# Design review: a minibinder against SlyX

The target was the SlyX protein from Spirochaetia.

Target sequence: MIEDRLDKLEMKLAYSEETVETLNKVVTEQAKEITLLQIHLEKLEKKISDLVEEAGDGLRPSRRPPHY

Starting binder sequence: SREFDSYEEAAEVQKEILAKPNPTIRDIRDYVDALGAVLDYYEATARAGQGRADGEEVRAQLRNLERLRRTVRRLRRAL

Co-folded model of the target and the binder:
């Protein structure tokens, strides 16, 4: 009776410890992915800025002949 | 806003758009929408670890996710 309750508690503790280790590994790996997302967002912000500048020129037809 | 059924779907869309040499404004909107879904996935994982995983690392990750969400909101307003 007491032995059965101790067995159950030991199983729950082992499961909990495994769950914590798994969560720590996932959090660490995801931190690397978040860093990559930050880098990609910086590049995306620059691309948006470039597209906004092109749209300003694009509102005026860009196929005008070159002047000389 | 485009919605995604899973992290895997959203991550694939981001990968496809990053591979384009000349993404359109719609492509960029889709990328930002997919990023929102990806951040939802990472936040759920970090919150599942609160009180159980390394508390300092989990809190730092939640702060970084909040920074990214502010950037997402700013980009959505700009687009």
């Amino acid at each position: 009776m007491i032995e059965d309750r101790l067995d159950k508690l030991e199983m729950k503790l082992a499961y909990s410890e495994e769950t914590v280790e798994t969560l720590n590994k996932v959090v660490t790996e995801q931190a690397k992915e978040i860093t990559l997302l930050q880098i990609h967002l910086e590049k995306l912000e620059k691309k948006i800025s470039d597209l906004v500048e092109e749209a300003g020129d694009g509102l005026r037809p860009s196929r005008r002949p070159p002047h000389y | 806003s485009r919605e995604f059924d899973s992290y895997e779907e959203a991550a694939e869309v981001q990968k496809e758009i990053l591979a384009k040499p000349n993404p359109t404004i719609r492509d960029i909107r889709d990328y930002v929408d997919a990023l929102g879904a990806v951040l939802d996935y990472y936040e759920a994982t970090a919150r599942a670890g609160q009180g159980r995983a390394d508390g300092e690392e989990v809190r730092a990750q939640l702060r970084n996710l909040e920074r990214l969400r502010r950037t997402v909101r700013r980009l959505r307003r700009a687009l």

Every structure and binding effect described here was a computational prediction, not a measurement.

## Helix 2 and the binder's loops

The first mutant combined Y31W in helix 2 with R52Y in the following loop. The starting binder had no reliable placement on the target, so its contacts were unknown. In a word, the predicted effect was neutral, and the start remained the parent sequence. W31 lay against target H40, L41 and L44, and Y52 against target L23, but these aromatic contacts brought no evident advantage.

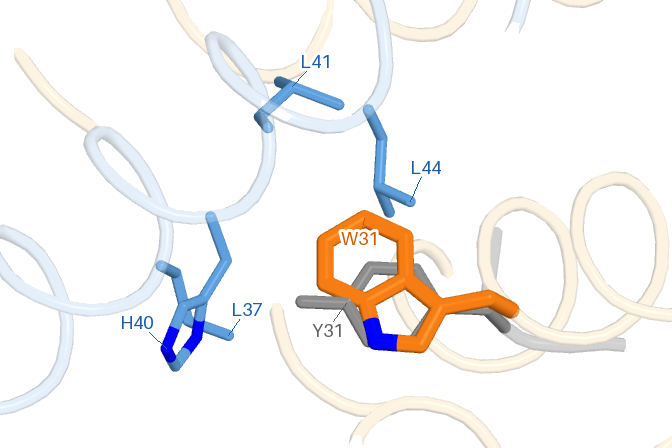
Y31W near target L37, H40, L41 and L44, with the old side chain gray, the new one orange and target residues blue. Each close-up shows one of several predicted models, with close polar atoms joined by dashes; only those that persist from model to model count as bonds in the text.

G49Q in helix 2 came with A53L in the adjoining loop, again with no earlier contacts to compare. The computed call was no real difference, and neither was kept. Both new side chains reached target L23, which apparently was not enough to help.

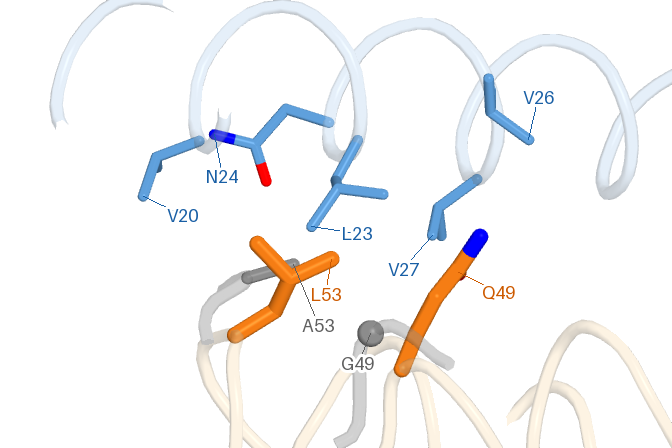
A53L and G49Q near target V20, L23, N24, V26 and V27.

L35Y and A53H put rings into helix 2 and the same loop. Predicted affinity decreased relative to the parent sequence. This mutant could not be placed reliably either, so no contacts explained the decline.

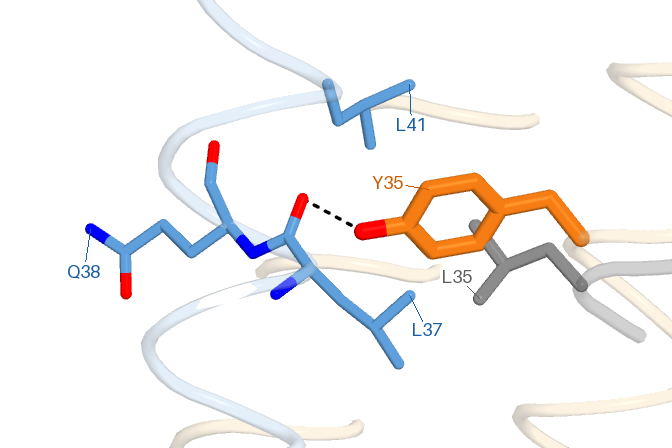
L35Y beside target L37, Q38 and L41.

L35G removed a helix 2 side chain, while L79H replaced the binder's C-terminal leucine. This mutant was predicted to be a weaker binder than the parent sequence. Its placement stayed uncertain; glycine may have loosened the helix, but the two effects could not be separated.

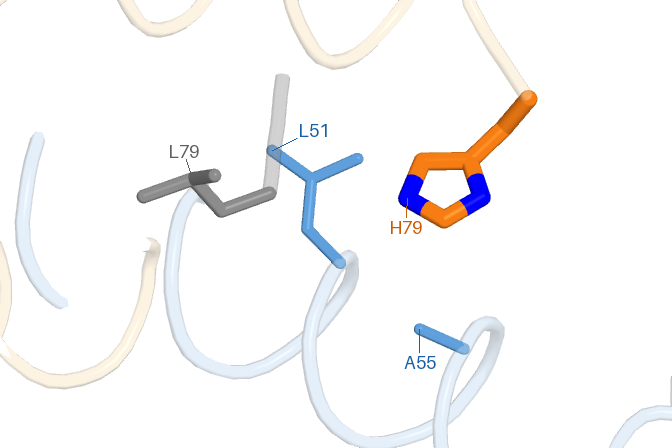
L79H near target L51 and A55, with the old binder laid onto the new pose.

P23D, in the loop before helix 2, was paired with Y31L within that helix. Summed up in a word, the prediction was worse, and both were dropped. No dependable binding arrangement emerged, leaving the cause open.

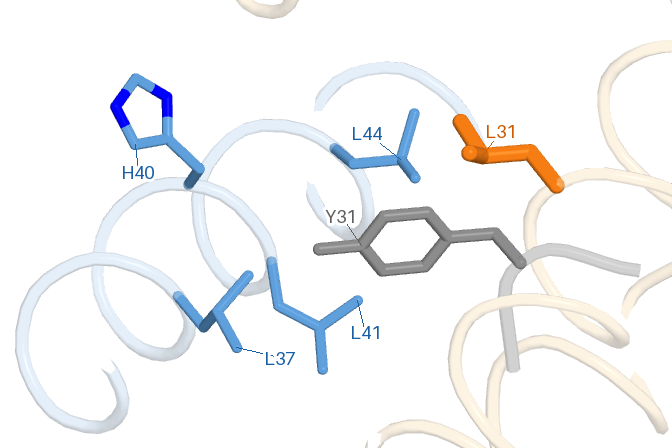
Y31L beside target L37, H40, L41 and L44.

G49A added a methyl group near the end of helix 2, still in the starting sequence. The computed call was far better, and this mutant became the parent sequence. The complex was now well defined, although A49 only grazed target V27. Alanine favors helices more than glycine does and may have steadied this one. Small size probably mattered too, since glutamine here, alongside A53L, had brought no gain.

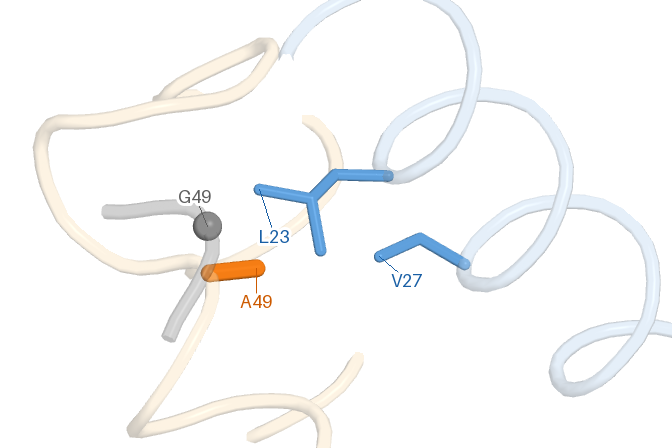
G49A near target L23 and V27.

## Along the target helix, from L23 to H40

Y42D and E57R changed helices 2 and 3, respectively. Y42 had rested against target Q30, E33, I34 and L37 and hydrogen-bonded to E33; E57 had touched target V27 and hydrogen-bonded to T28. Predicted affinity fell sharply, and the pair was rejected. The binder no longer settled reliably on the target. Y42D was a plausible cause, since it replaced a broad ring with a short acid near the acidic target E33, but it was not tested alone.

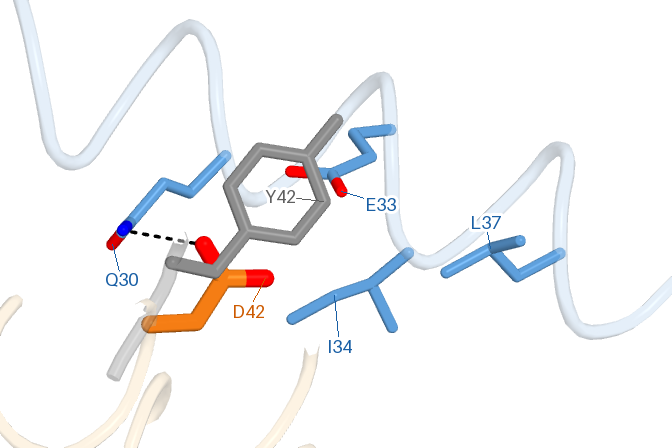
Y42D beside target Q30, E33, I34 and L37.

Q61I replaced a helix 3 glutamine that had hydrogen-bonded to the backbone of target V27 and leaned on I34. The mutant was modelled as a far weaker binder than the parent sequence. Its position on the target became uncertain. Isoleucine's side chain cannot hydrogen-bond and branches close to the backbone, so the site probably needed glutamine's polar tip, its flexible reach, or both.

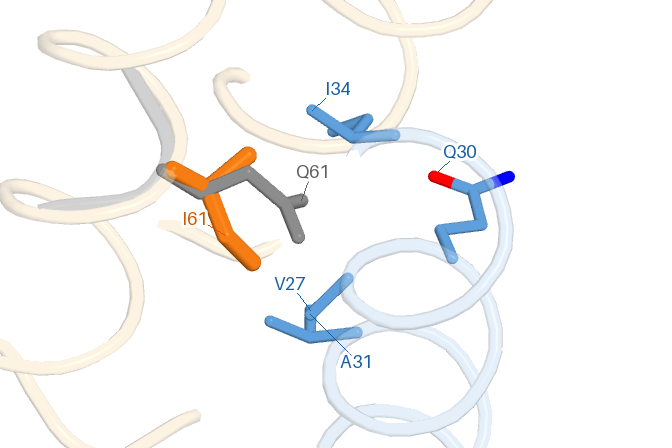
Q61I near target V27, Q30, A31 and I34, with the mutant laid onto the earlier design's pose.

L18K in helix 1 accompanied the loop change R52Q. L18 had contacted target H40, and R52 target L23. The one-word prediction was worse, so the parent sequence stood. Both new residues kept those partners, and binder T45 gained target V26, but the backbone of binder D54 lost its hydrogen bond to target N24, and binder E57 left target V27. A shift around the loop may have been responsible, though neither change was isolated.

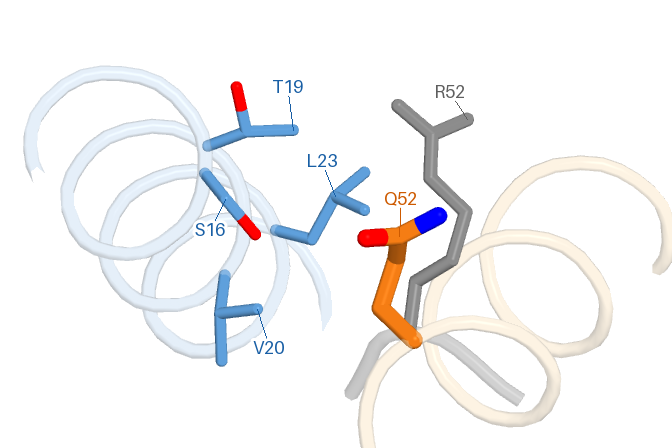
R52Q near target S16, T19, V20 and L23.

## The hydrophobic stripe from target L37 to I48

V32L and L35A sat about a turn apart in helix 2. V32 had made no consistent target contact, whereas L35 had lain against target L37 and L41. The computed call was better, and both joined G49A in the parent sequence.

L32 reached target L44, while A35 only brushed L37. Binder L39, V72 and L75 gained contacts with target L37, L41 and I48, respectively, as binder Y42 lost L37 and T71 lost L41. Redistributing bulk may have seated the helices better along this nonpolar stripe. Alanine would make room while preserving the helix, which fitted the poorer mutants carrying tyrosine or glycine at 35, although each of these substitutions had a companion change.

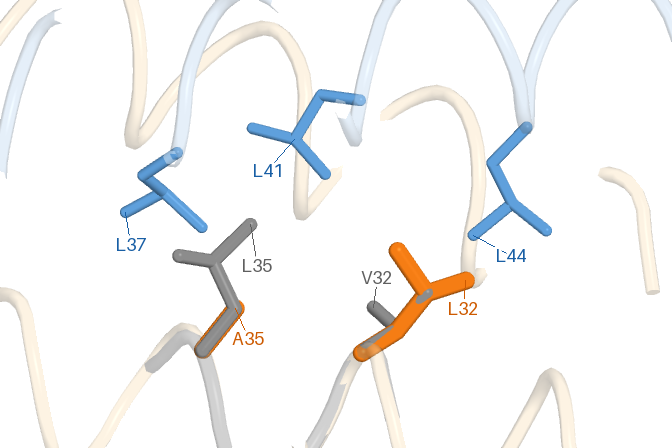
L35A and V32L near target L37, L41 and L44, with the old binder laid onto the new pose.

Q61A and L75I both altered helix 3. Q61 had held the backbone of target V27 and touched I34, and L75 had rested on target E45 and I48. Expected affinity dropped far below that of the parent sequence. No trustworthy placement remained. Losing the glutamine again was a likely cause, though isoleucine's different branching at 75 could have contributed.

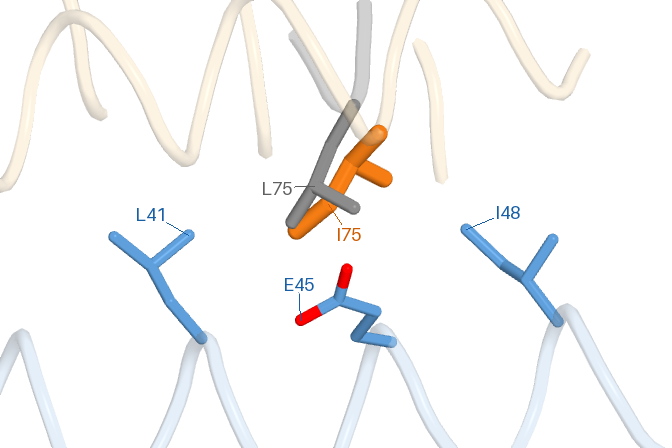
L75I beside target L41, E45 and I48.

L75K alone put a charge where leucine had met target E45 and I48. The mutant was predicted to bind more weakly than the parent sequence and was set aside. K75 formed a salt bridge with E45, but binder R74 lost its own bridge to that residue, and binder L32 parted from target L44. Lysine seemed merely to exchange one ion pair for another while giving up hydrophobic packing.

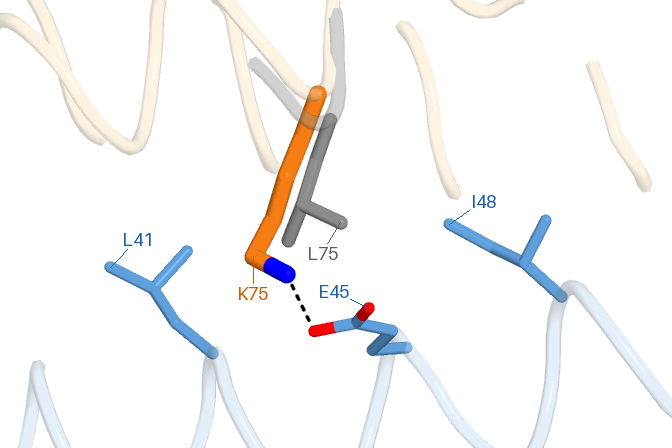
L75K beside target L41, E45 and I48.

## The polar contacts around target N24, T28 and Q30

E57R was next paired with L65V, both in helix 3. E57 had touched target V27 and hydrogen-bonded to T28, while L65 had lain against target I34. In a word, the prediction was better, and both changes entered the parent sequence.

R57 kept the T28 bond, and V65 only skimmed I34. Binder Q61 switched its hydrogen bond from the V27 backbone to target Q30, while binder A53 gained target N24 and binder L68 gained target L37. The benefit may have come from this resettling, with neither change separately accountable. The result also pointed to Y42D as the main liability in the earlier E57R mutant.

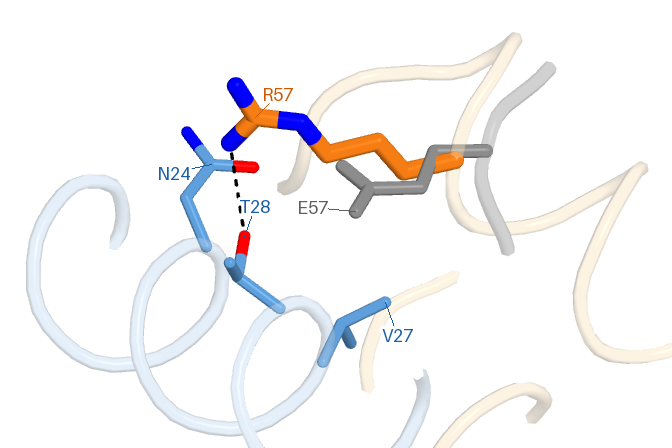
E57R near target N24, V27 and T28.

Y41V in helix 2 came with Q61F in helix 3. Y41 had scarcely reached target Q30; Q61 had hydrogen-bonded to it and contacted I34. The computed call was far worse, and neither was kept.

V41 had no lasting target contact, while F61 spread across target V27, Q30, A31 and I34. Binder R57 gained V27 and L68 gained I34, but binder T45 lost its hydrogen bond to Q30, A53 lost target N24, and L32 lost target L44. Added nonpolar contact apparently could not replace glutamine's polar fit, consistent with the other changes at 61, though Y41V may have shared the blame.

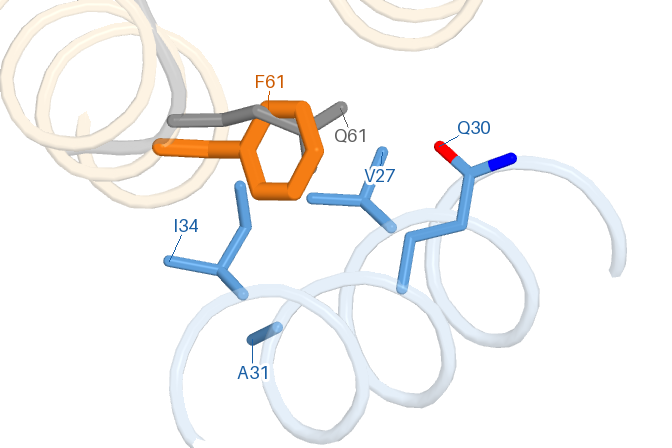
Q61F beside target V27, Q30, A31 and I34.

A53E changed a loop alanine that had nestled against target L23 and N24. Modelled affinity decreased, and the parent sequence was retained. E53 hydrogen-bonded to N24, and binder T45 gained target V26. However, binder D54 lost its backbone bond to N24, R52 left target L23, and L32 left target L44. The longer, charged side chain probably disturbed the loop's close fit.

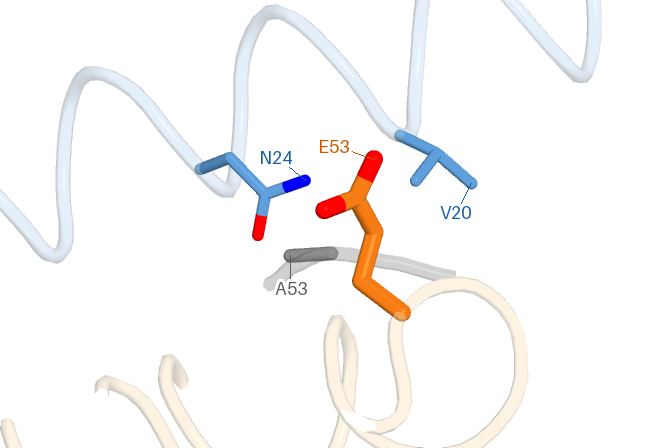
A53E near target V20 and N24, with the old binder laid onto the new pose.

## The contacts at target Q38 and K47

P21D, in the loop after helix 1, was combined with R67S in helix 3. P21 had lightly touched target K47, and R67 had hydrogen-bonded to target Q38. Predicted binding was about the same as for the parent sequence, which stayed in place. D21 still only grazed K47, S67 made no persistent contact, and binder A53 lost target N24. The Q38 bond therefore looked dispensable, unless the aspartate offset its loss.

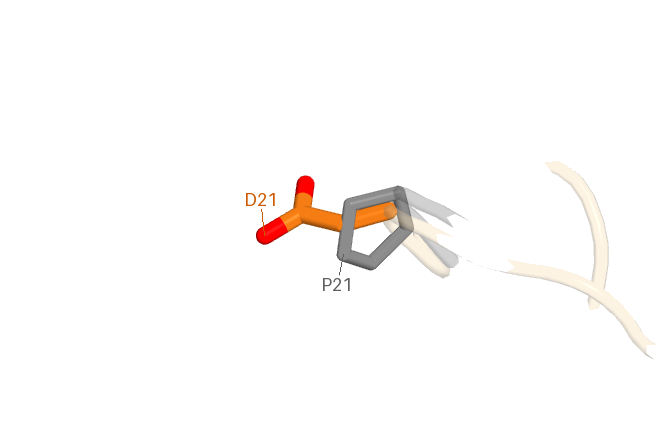
P21D, with no target residue close enough to be drawn.

## The interface as a whole

The best design carried V32L, L35A, G49A, E57R and L65V. It ranked far above the start and had a confidently predicted interface.

Final binder sequence: SREFDSYEEAAEVQKEILAKPNPTIRDIRDYLDAAGAVLDYYEATARAAQGRADGERVRAQLRNVERLRRTVRRLRRAL

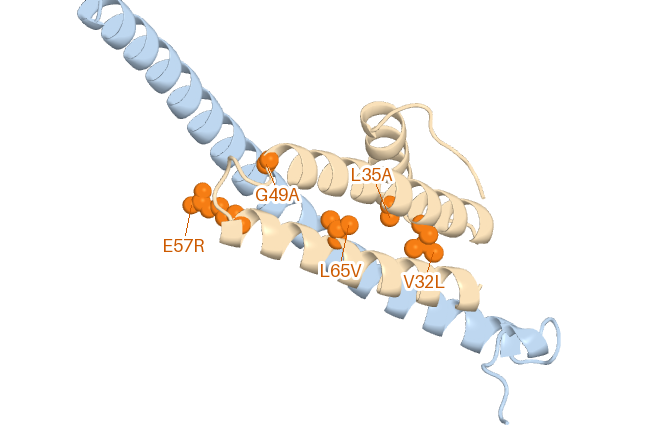
The final complex, with the target pale blue, the binder pale orange and side chains that differ from the start as orange spheres.

The predictions favored largely nonpolar side chains along target L37, L41, L44 and I48, supplied by binder I28, Y31, L32, L39, L68, T71, V72, L75 and L79. Around target Q30, E33 and I34, they favored residues able both to pack and to hydrogen-bond: binder Y42, T45 and especially Q61. Near target L23 and N24, they favored alanines at binder 49 and 53, with the D54 backbone bonded to N24. Binder R57 and R74 added polar links to target T28 and E45. Smaller residues at 35 and 65 were favored in combination with L32 and R57, respectively.

The predictions argued against nonpolar replacements for Q61, lysine at 75 and glutamate at 53. With less certainty, because the changes came in pairs, they also disfavored aspartate at 42 and glycine or tyrosine at 35. Overall, they favored preserving the fit along the whole target helix over adding a local contact at its expense.